Researcher: The target is a helix-turn-helix transcriptional regulator from Enterobacter.

Target sequence: MSLVVLTKNNFLRLALHSIYDELDLKENTCVIDTESFSALIDILYEIYTRDLVSFRRVLLLGGDDIGSKILFPLNVISLDSPLTVLKNQMYTGYSLKTVLERIHECRRLVALTDGERLFAQYYSSRNSIKNIARRIGLSEKTVYHQTASAAAKLNLRSGKEFLLFLDREFSNNPGR

Starting nanobody, numbered sequentially: EVQLVESGGGLVQAGGSLRLSCVASGIGANTDRMAWYRQPPGNERDWVATIAYDLTFYADSVKGRFTVSRDNAKNTLYLQMNSLEPEDTATYYCWDIENRIWGQGTLVTVSS

The predicted pose of the binder on its target:
């Protein structure tokens, strides 16, 4: 039985290995710390470059980061949780299939309208809001309202967070 | 139930090329998220490449030499293998990530 912890936080990695050993969990488990990744594609890279045959269960940890919010309705366990809560949550989790499906849905923007996806395409191609508004035939104000609507559909706090997600996820030079 | 059948393996000289195919059939079959693995003689199974929607990922040992692709209309996954080396000798398997189903494998032998 093994544990893989995808995190940049060495204290979290050590703590989770200790908890995993203490609890005598029966399944090969992957824990993903969404705060450690600026983009979902980086999570996919870590998952797909590993031997997927071995992993049966996936736990999601995070906080107030974009990854924690956009993966809704999957439960992302708060990194601020008390240790006792984390221990209890170690018996939960999702199949690898479920987690991958949700990540791919998020990256494909399936929750958005065709217009919102078109905006995302232009923005991801490094177009300014002014240029996008002109190309679509809308005012800049209307385009900003569309970003707020898109953010809500993705469980993000604001249009600004949506733009940051697009920049990190789809830019040729990931802003890590 | 989903079934996977690999083909295209054989004997090839070092420096040569082969294209492997994996046909997915059965209820629920698709090629949205698929992987290639290989098992060298007497060794553990190794990951080779993954294709997931519009994304591809490669093991370092095959980057630049192998290309994974698919034809959704035919439910077929491909592995184009170029610049083959004796170390590429293995049984090659396709893997359906979603259904966790293996194919039967196709043997590739690269002679020096």
């Amino acid at each position: 039985m093994s544990l893989v912890v995808l995190t940049k936080n060495n204290f979290l990695r050590l703590a989770l290995h200790s908890i995993y050993d203490e609890l005598d969990l029966k399944e090969n488990t992957c824990v993903i710390d969404t705060e450690s990744f600026s983009a979902l594609i980086d999570i996919l890279y870590e998952i797909y470059t590993r031997d997927l045959v071995s992993f049966r269960r996936v736990l999601l940890l995070g906080g107030d980061d974009i990854g924690s919010k956009i993966l809704f309705p999957l439960n992302v366990i708060s990194l601020d949780s008390p240790l006792t809560v984390l221990k209890n949550q170690m018996y939960t989790g999702y199949s690898l299939k479920t987690v991958l499906e949700r990540i791919h849905e998020c990256r494909r923007l399936v929750a958005l309208t065709d217009g919102e996806r078109l905006f995302a395409q232009y923005y991801s191609s490094r177009n300014s809001i002014k240029n996008i508004a002109r190309r679509i035939g809308l005012s800049e104000k209307t385009v900003y309202h569309q970003t707020a609507s898109a953010a809500a559909k993705l469980n993000l706090r604001s249009g600004k967070e949506f733009l940051l997600f697009l920049d990190r996820e789809f830019s040729n030079n990931p802003g890590r | 139930e989903v079934q996977l059948v690999e083909s295209g393996g054989g004997l090839v000289q070092a420096g040569g090329s082969l294209r492997l195919s994996c046909v997915a059939s059965g209820i629920g079959a698709n090629t949205d998220r698929m992987a290639w693995y290989r098992q060298p003689p007497g060794n553990e199974r190794d990951w080779v490449a993954t294709i997931a929607y519009d994304l591809t990922f490669y093991a370092d040992s095959v980057k630049g030499r192998f290309t994974v692709s698919r034809d959704n209309a035919k439910n077929t996954l491909y592995l184009q293998m170029n610049s083959l080396e004796p170390e590429d000798t293995a049984t090659y398997y396709c893997w359906d990530i979603e259904n966790r189903i293996w194919g039967q494998g196709t043997l590739v032998t690269v002679s020096s």

Modeller: All structures are computed, and every effect comes from comparing predicted interfaces rather than from measurement.

Researcher: The first round makes Thr50Ile and Arg100Trp in the nanobody. Thr50 in CDR2 touches target Tyr48, while Arg100 in CDR3 hydrogen-bonds to target Val53's backbone, near the like-charged Arg56. What happens?

Modeller: Predicted binding is reduced, so the starting design stays. Ile50 still meets Tyr48, and Trp100 lies against target Val53 and Ser54. The hydrogen bond disappears, as does one from nanobody Tyr37 to target Leu52, suggesting the added bulk unsettles the fit.

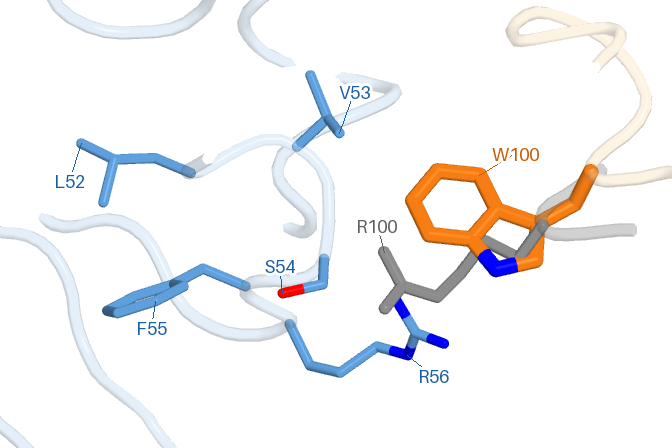
Arg100Trp near Val53, Ser54 and Arg56, with the old side chain gray, the new one orange and target residues blue. These views use one predicted model apiece and draw its polar contacts as dashes; a bond that most other predictions lack is treated as absent in the text.

Researcher: What about Thr50Leu with Tyr53Met? Tyr53 in CDR2 rests against target His104 and Arg108.

Modeller: Predicted binding is greatly reduced, and both are dropped. No reliable complex emerges to explain why.

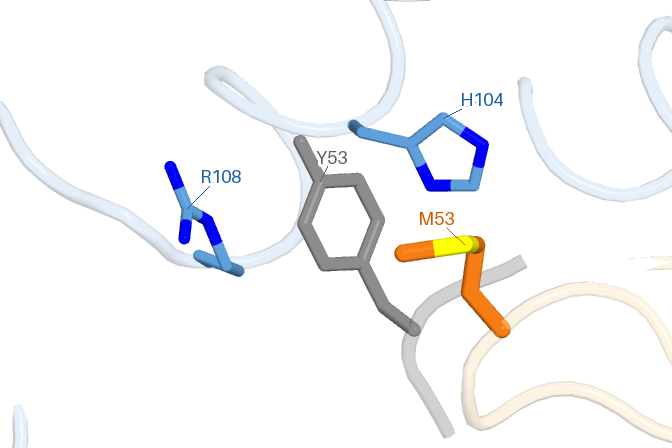
Tyr53Met beside target His104 and Arg108.

Researcher: Next come Arg33Tyr and Glu98Thr. Arg33 in CDR1 forms a salt bridge with target Glu101. Glu98 in CDR3 forms one with target Lys97 but also sits near Glu101.

Modeller: Predicted binding is essentially unchanged, and neither is kept. Tyr33 contacts target Glu101 and His104, and Thr98 still touches Lys97. New packing and less repulsion may offset the lost salt bridges.

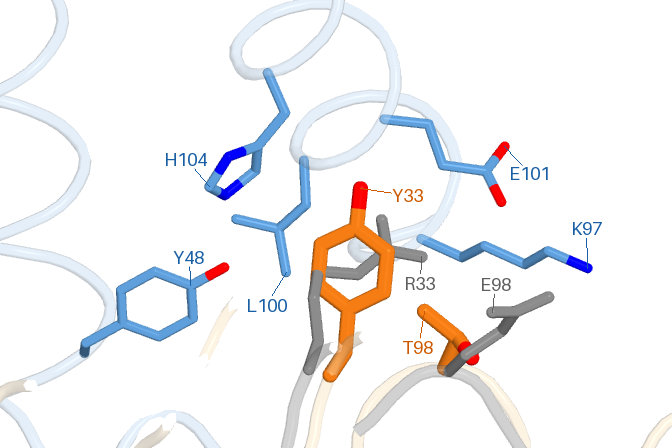
Arg33Tyr and Glu98Thr near target Lys97, Glu101 and His104.

Researcher: And Thr50Lys alone, against target Tyr48?

Modeller: It is rejected, with predicted binding sharply reduced. The nanobody's placement becomes uncertain; perhaps these surroundings cannot accommodate a long, charged side chain.

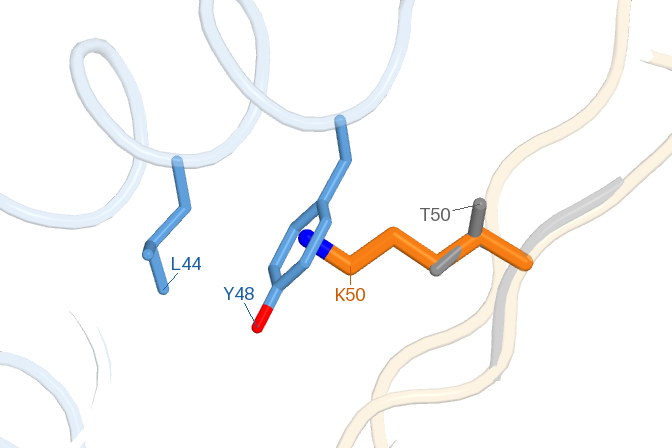
Thr50Lys overlaid on the earlier design's pose, near target Leu44 and Tyr48.

Researcher: How does Arg100Asp fare, giving up the hydrogen bond to target Val53 and reversing the charge near Arg56?

Modeller: Predicted binding is improved, making this the best design so far. Asp100 only grazes target Lys97, while nanobody Tyr37 switches its hydrogen bond from target Leu52 to Asp51. Relief of repulsion from Arg56 probably helps.

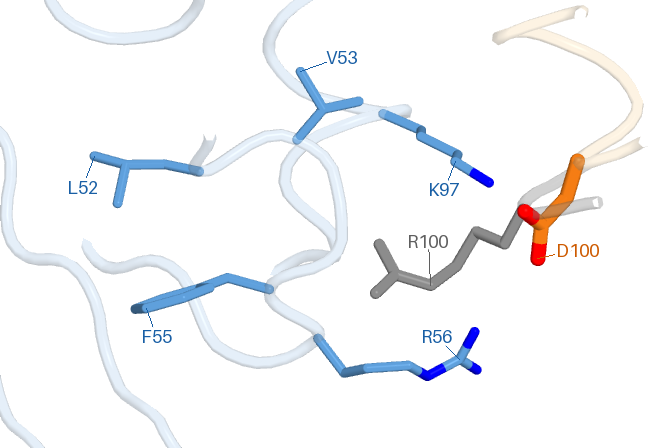
Arg100Asp near target Val53, Arg56 and Lys97.

Researcher: On that design, what do Thr50Gln and Asp100Asn do? The old residues touch target Tyr48 and, faintly, Lys97.

Modeller: They leave predicted binding far reduced and are discarded. Without a trustworthy structure, the longer side chain at 50 and the lost charge at 100 both remain suspects.

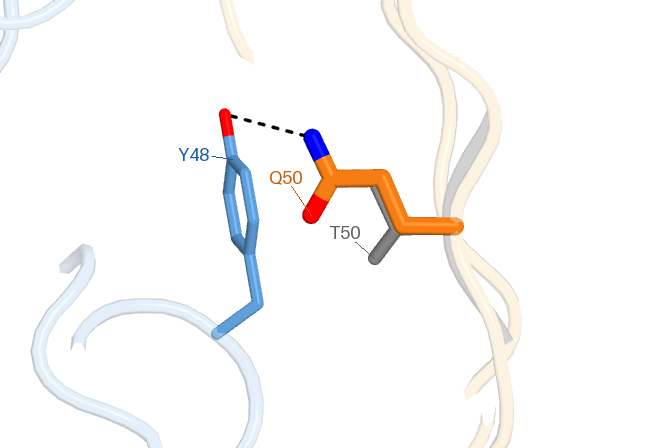
Thr50Gln beside target Tyr48.

Researcher: Now Arg33Met with Phe57Tyr. Arg33 currently just brushes target Lys97, Leu100, Glu101 and His104. Phe57 in CDR2 sits against target Leu44, Tyr45 and Tyr48.

Modeller: Predicted binding is reduced, so neither stays. Met33 makes only glancing contacts, and Tyr57 loses Leu44. An added hydroxyl may suit that hydrophobic patch poorly, though the mutations are not separated.

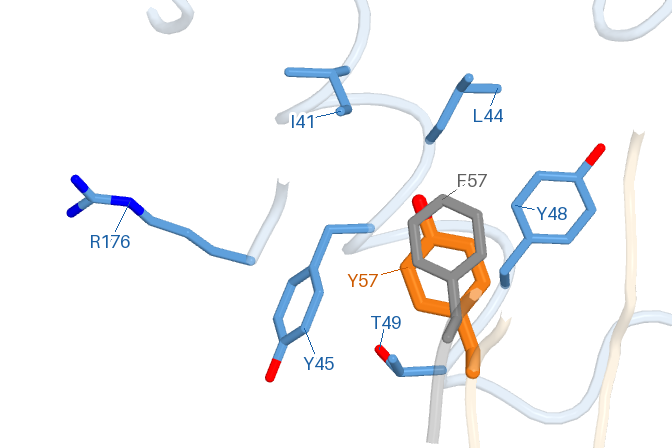
Phe57Tyr near target Leu44, Tyr45 and Tyr48.

Researcher: What about Thr50Lys beside target Tyr48, now with Asp100 present?

Modeller: Again predicted binding is heavily reduced, and Thr50 remains. No dependable arrangement is found, so the acid at 100 seems insufficient to support lysine.

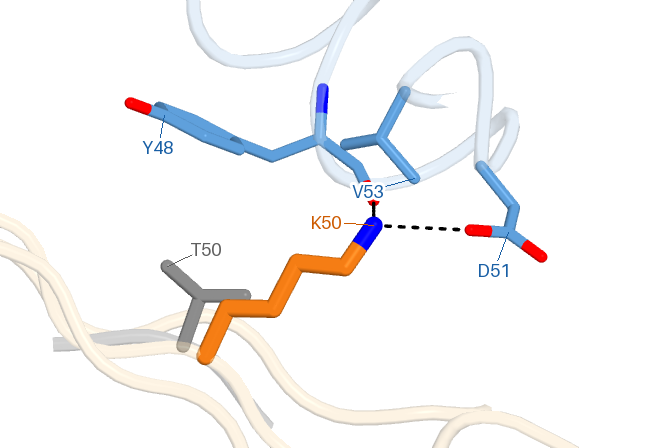
Thr50Lys near target Tyr48, Asp51 and Val53.

Researcher: The next round pairs Arg33Met with Asp100Glu, replacing light contacts around target Glu101 and Lys97.

Modeller: With these, predicted binding is improved, and both join the best design so far. Met33 settles against target His104, and Glu100 just reaches target Arg56. Better packing and a longer reach toward a positive charge could each contribute.

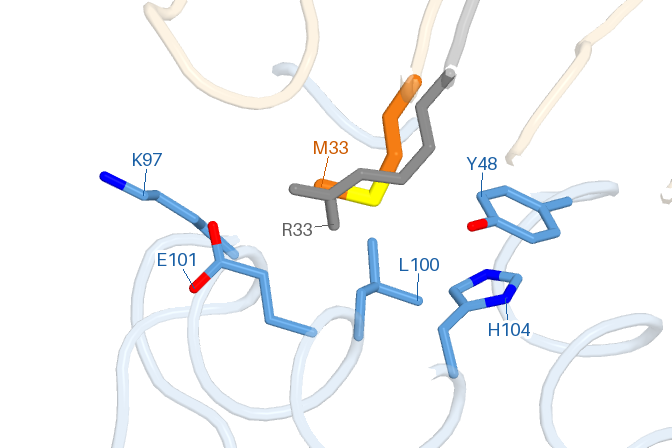
Arg33Met near target Leu100, Glu101 and His104.

Researcher: And Thr50Lys with Ala52Ser? Thr50 touches target Tyr48, and Ala52, also in CDR2, touches target His104.

Modeller: Predicted binding is improved, and both carry forward. Lys50 lies along target Tyr48 and Val53, hydrogen-bonds to Tyr48's backbone and forms a salt bridge with target Asp51. Ser52 hydrogen-bonds to Tyr48 and His104. Serine may steady an arrangement that lets lysine reach Asp51, but Met33 and Glu100 are also new since the earlier lysine rounds.

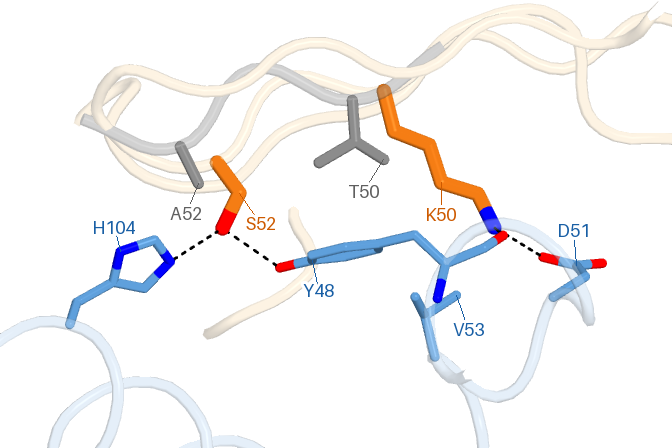
Thr50Lys and Ala52Ser near target Tyr48, Asp51 and His104.

Researcher: Then Ser52Gly with Asp54Tyr? Ser52 holds those hydrogen bonds, while Asp54 in CDR2 skims target Arg107.

Modeller: Predicted binding is strongly reduced, and both are set aside. The binding mode is unresolved. Glycine lacks serine's hydroxyl, but replacing an acid near Arg107 with a bulky ring could also hurt.

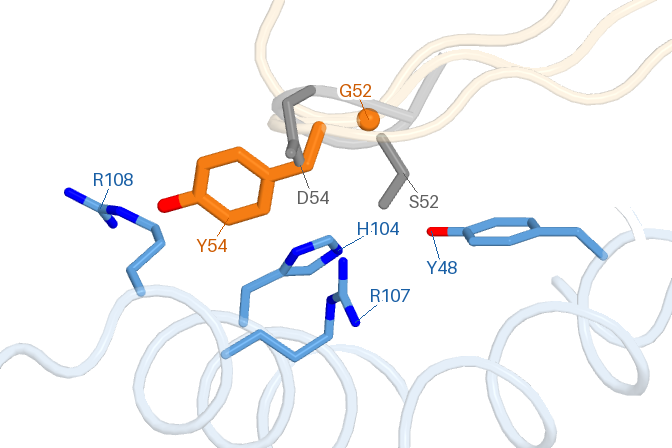
Ser52Gly and Asp54Tyr overlaid on the earlier design's pose, near target Tyr48, His104 and Arg107.

Researcher: In CDR3, what about Trp95Phe and Glu98Thr? Trp95 hardly meets target Val53, and Glu98 touches target Lys97 near the like-charged Glu101.

Modeller: The pair enters the best design so far, as predicted binding is improved. Phe95 rests against Val53, and Thr98 keeps the Lys97 contact. A smaller ring may fit better, and threonine avoids repelling Glu101; their shares are unknown.

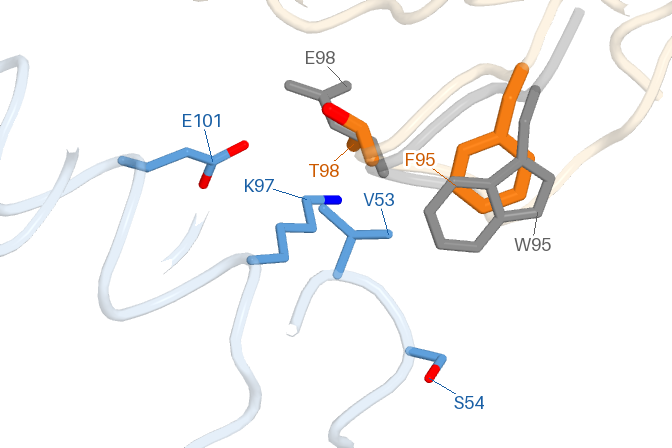
Trp95Phe and Glu98Thr near target Val53, Lys97 and Glu101.

Researcher: How about Ser52Gln and Leu55Ala? Ser52 links target Tyr48 and His104, and Leu55 in CDR2 contacts target Ile41.

Modeller: Predicted binding is much reduced, so neither is retained. The complex is too uncertain to read, though glutamine could crowd its site and alanine may fall short of Ile41.

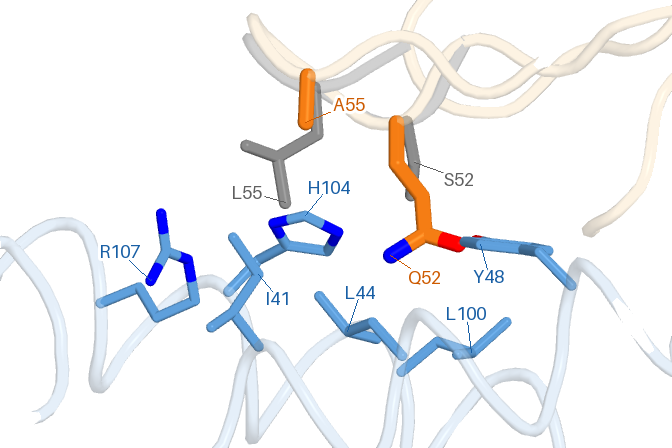
Ser52Gln and Leu55Ala overlaid on the earlier design's pose, near target Ile41, Tyr48 and His104.

Researcher: Next are Lys50Trp and Leu55Thr. Lys50 engages target Tyr48 and Asp51, and Leu55 meets Ile41.

Modeller: Both are rejected, with predicted binding greatly reduced. The nanobody shifts: Trp50 contacts target Leu44, Tyr48 and His104, while Thr55 keeps Ile41 and hydrogen-bonds to target Arg107. These gains apparently cannot replace the Asp51 salt bridge and the hydrogen bonds from Lys50 and Ser52 to Tyr48.

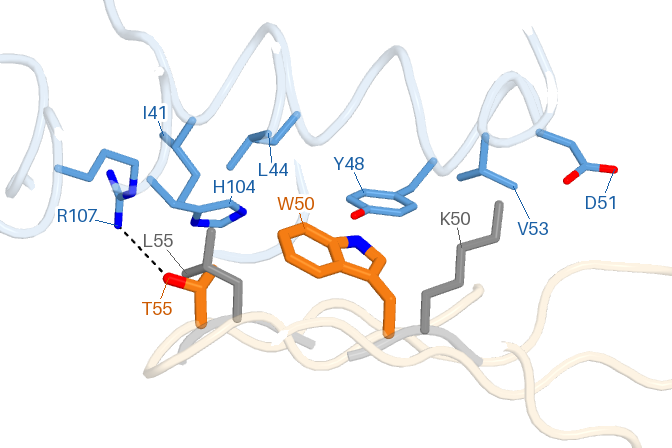
Lys50Trp and Leu55Thr near target Ile41, Tyr48, Asp51 and Arg107.

Researcher: And Tyr53Asn with Phe95Trp? Tyr53 spans target His104 and Arg108, and Phe95 touches target Val53.

Modeller: Predicted binding is steeply reduced, so the old residues stay. Asn53 keeps His104 but loses Arg108, and Trp95 only grazes Val53. Poorer packing at either site could be responsible.

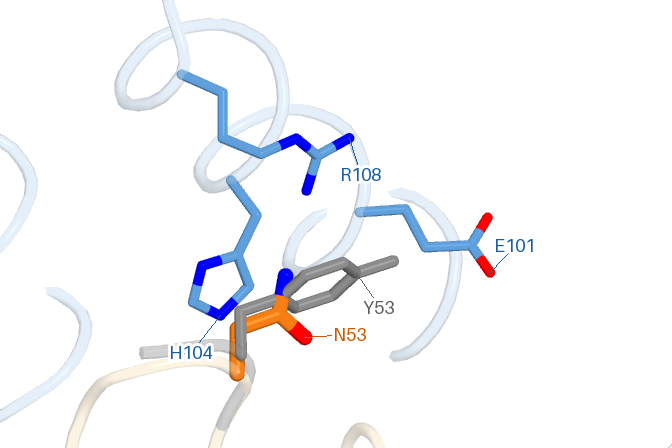
Tyr53Asn near target His104 and Arg108.

Researcher: What does Ser52Glu do alone, where serine hydrogen-bonds to target Tyr48 and His104?

Modeller: It leaves predicted binding severely reduced and is dropped. No convincing complex appears, but glutamate is plausibly too large or too charged for this spot.

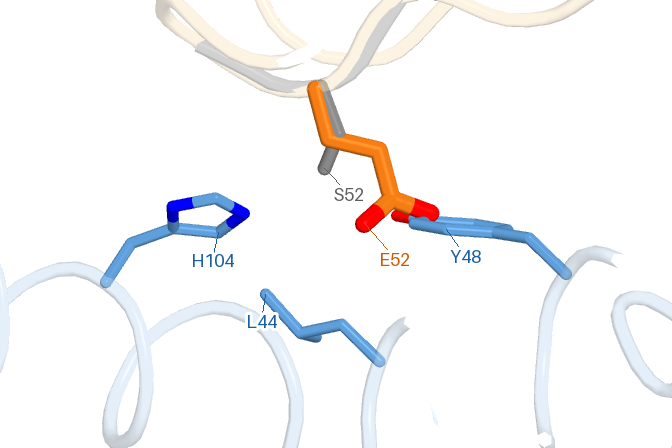
Ser52Glu overlaid on the earlier design's pose, near target Tyr48 and His104.

Researcher: And Leu55Phe, against target Ile41?

Modeller: Predicted binding is reduced, and leucine stays. Phe55 keeps Ile41 and adds target His104 and Arg107, so the contacts alone do not explain the decline.

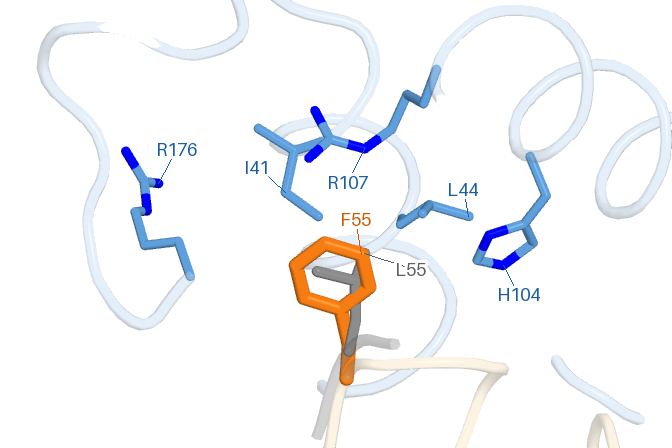
Leu55Phe near target Ile41, His104 and Arg107.

Researcher: Which design is best overall?

Modeller: The one carrying Arg33Met, Thr50Lys, Ala52Ser, Trp95Phe, Glu98Thr and Arg100Glu. Its predicted binding is greatly improved over the start, and its interface is modelled with confidence.

Final sequence: EVQLVESGGGLVQAGGSLRLSCVASGIGANTDMMAWYRQPPGNERDWVAKISYDLTFYADSVKGRFTVSRDNAKNTLYLQMNSLEPEDTATYYCFDITNEIWGQGTLVTVSS

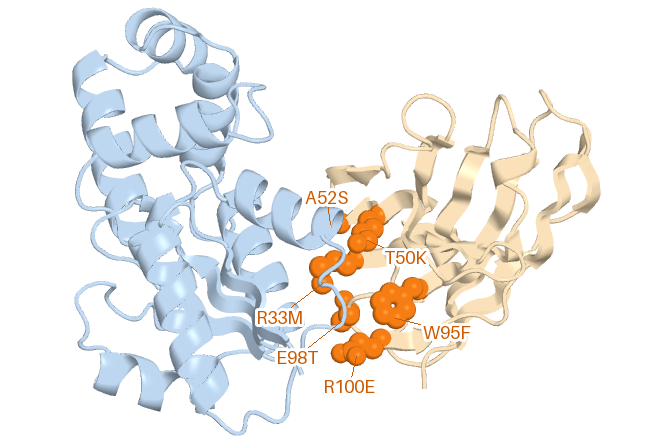
The final complex, with the target pale blue, the nanobody pale orange and side chains that differ from the start as orange spheres.

Researcher: What does this target want from a binder?

Modeller: The predictions favor a CDR2 fitted around target Tyr48. Lys50 bonds to its backbone and pairs with target Asp51, while the small, polar Ser52 links it to target His104. Hydrophobic Leu55 and Phe57 cover target Ile41, Leu44 and Tyr45, and aromatic Tyr53 spans His104 and Arg108. Nearby, framework Tyr37 hydrogen-bonds to Asp51, and Met33 meets target Leu100.

In CDR3, they favor hydrophobic Phe95 and Ile97 against target Val53, neutral Thr98 beside target Lys97, and an acid at 100, where glutamate ultimately forms a salt bridge with target Arg56. Several of these preferences come from paired mutations, so individual contributions remain uncertain.

They argue against a positive charge near Arg56, long side chains at 52, extra bulk at 55, and introducing Lys50 without its accompanying mutations.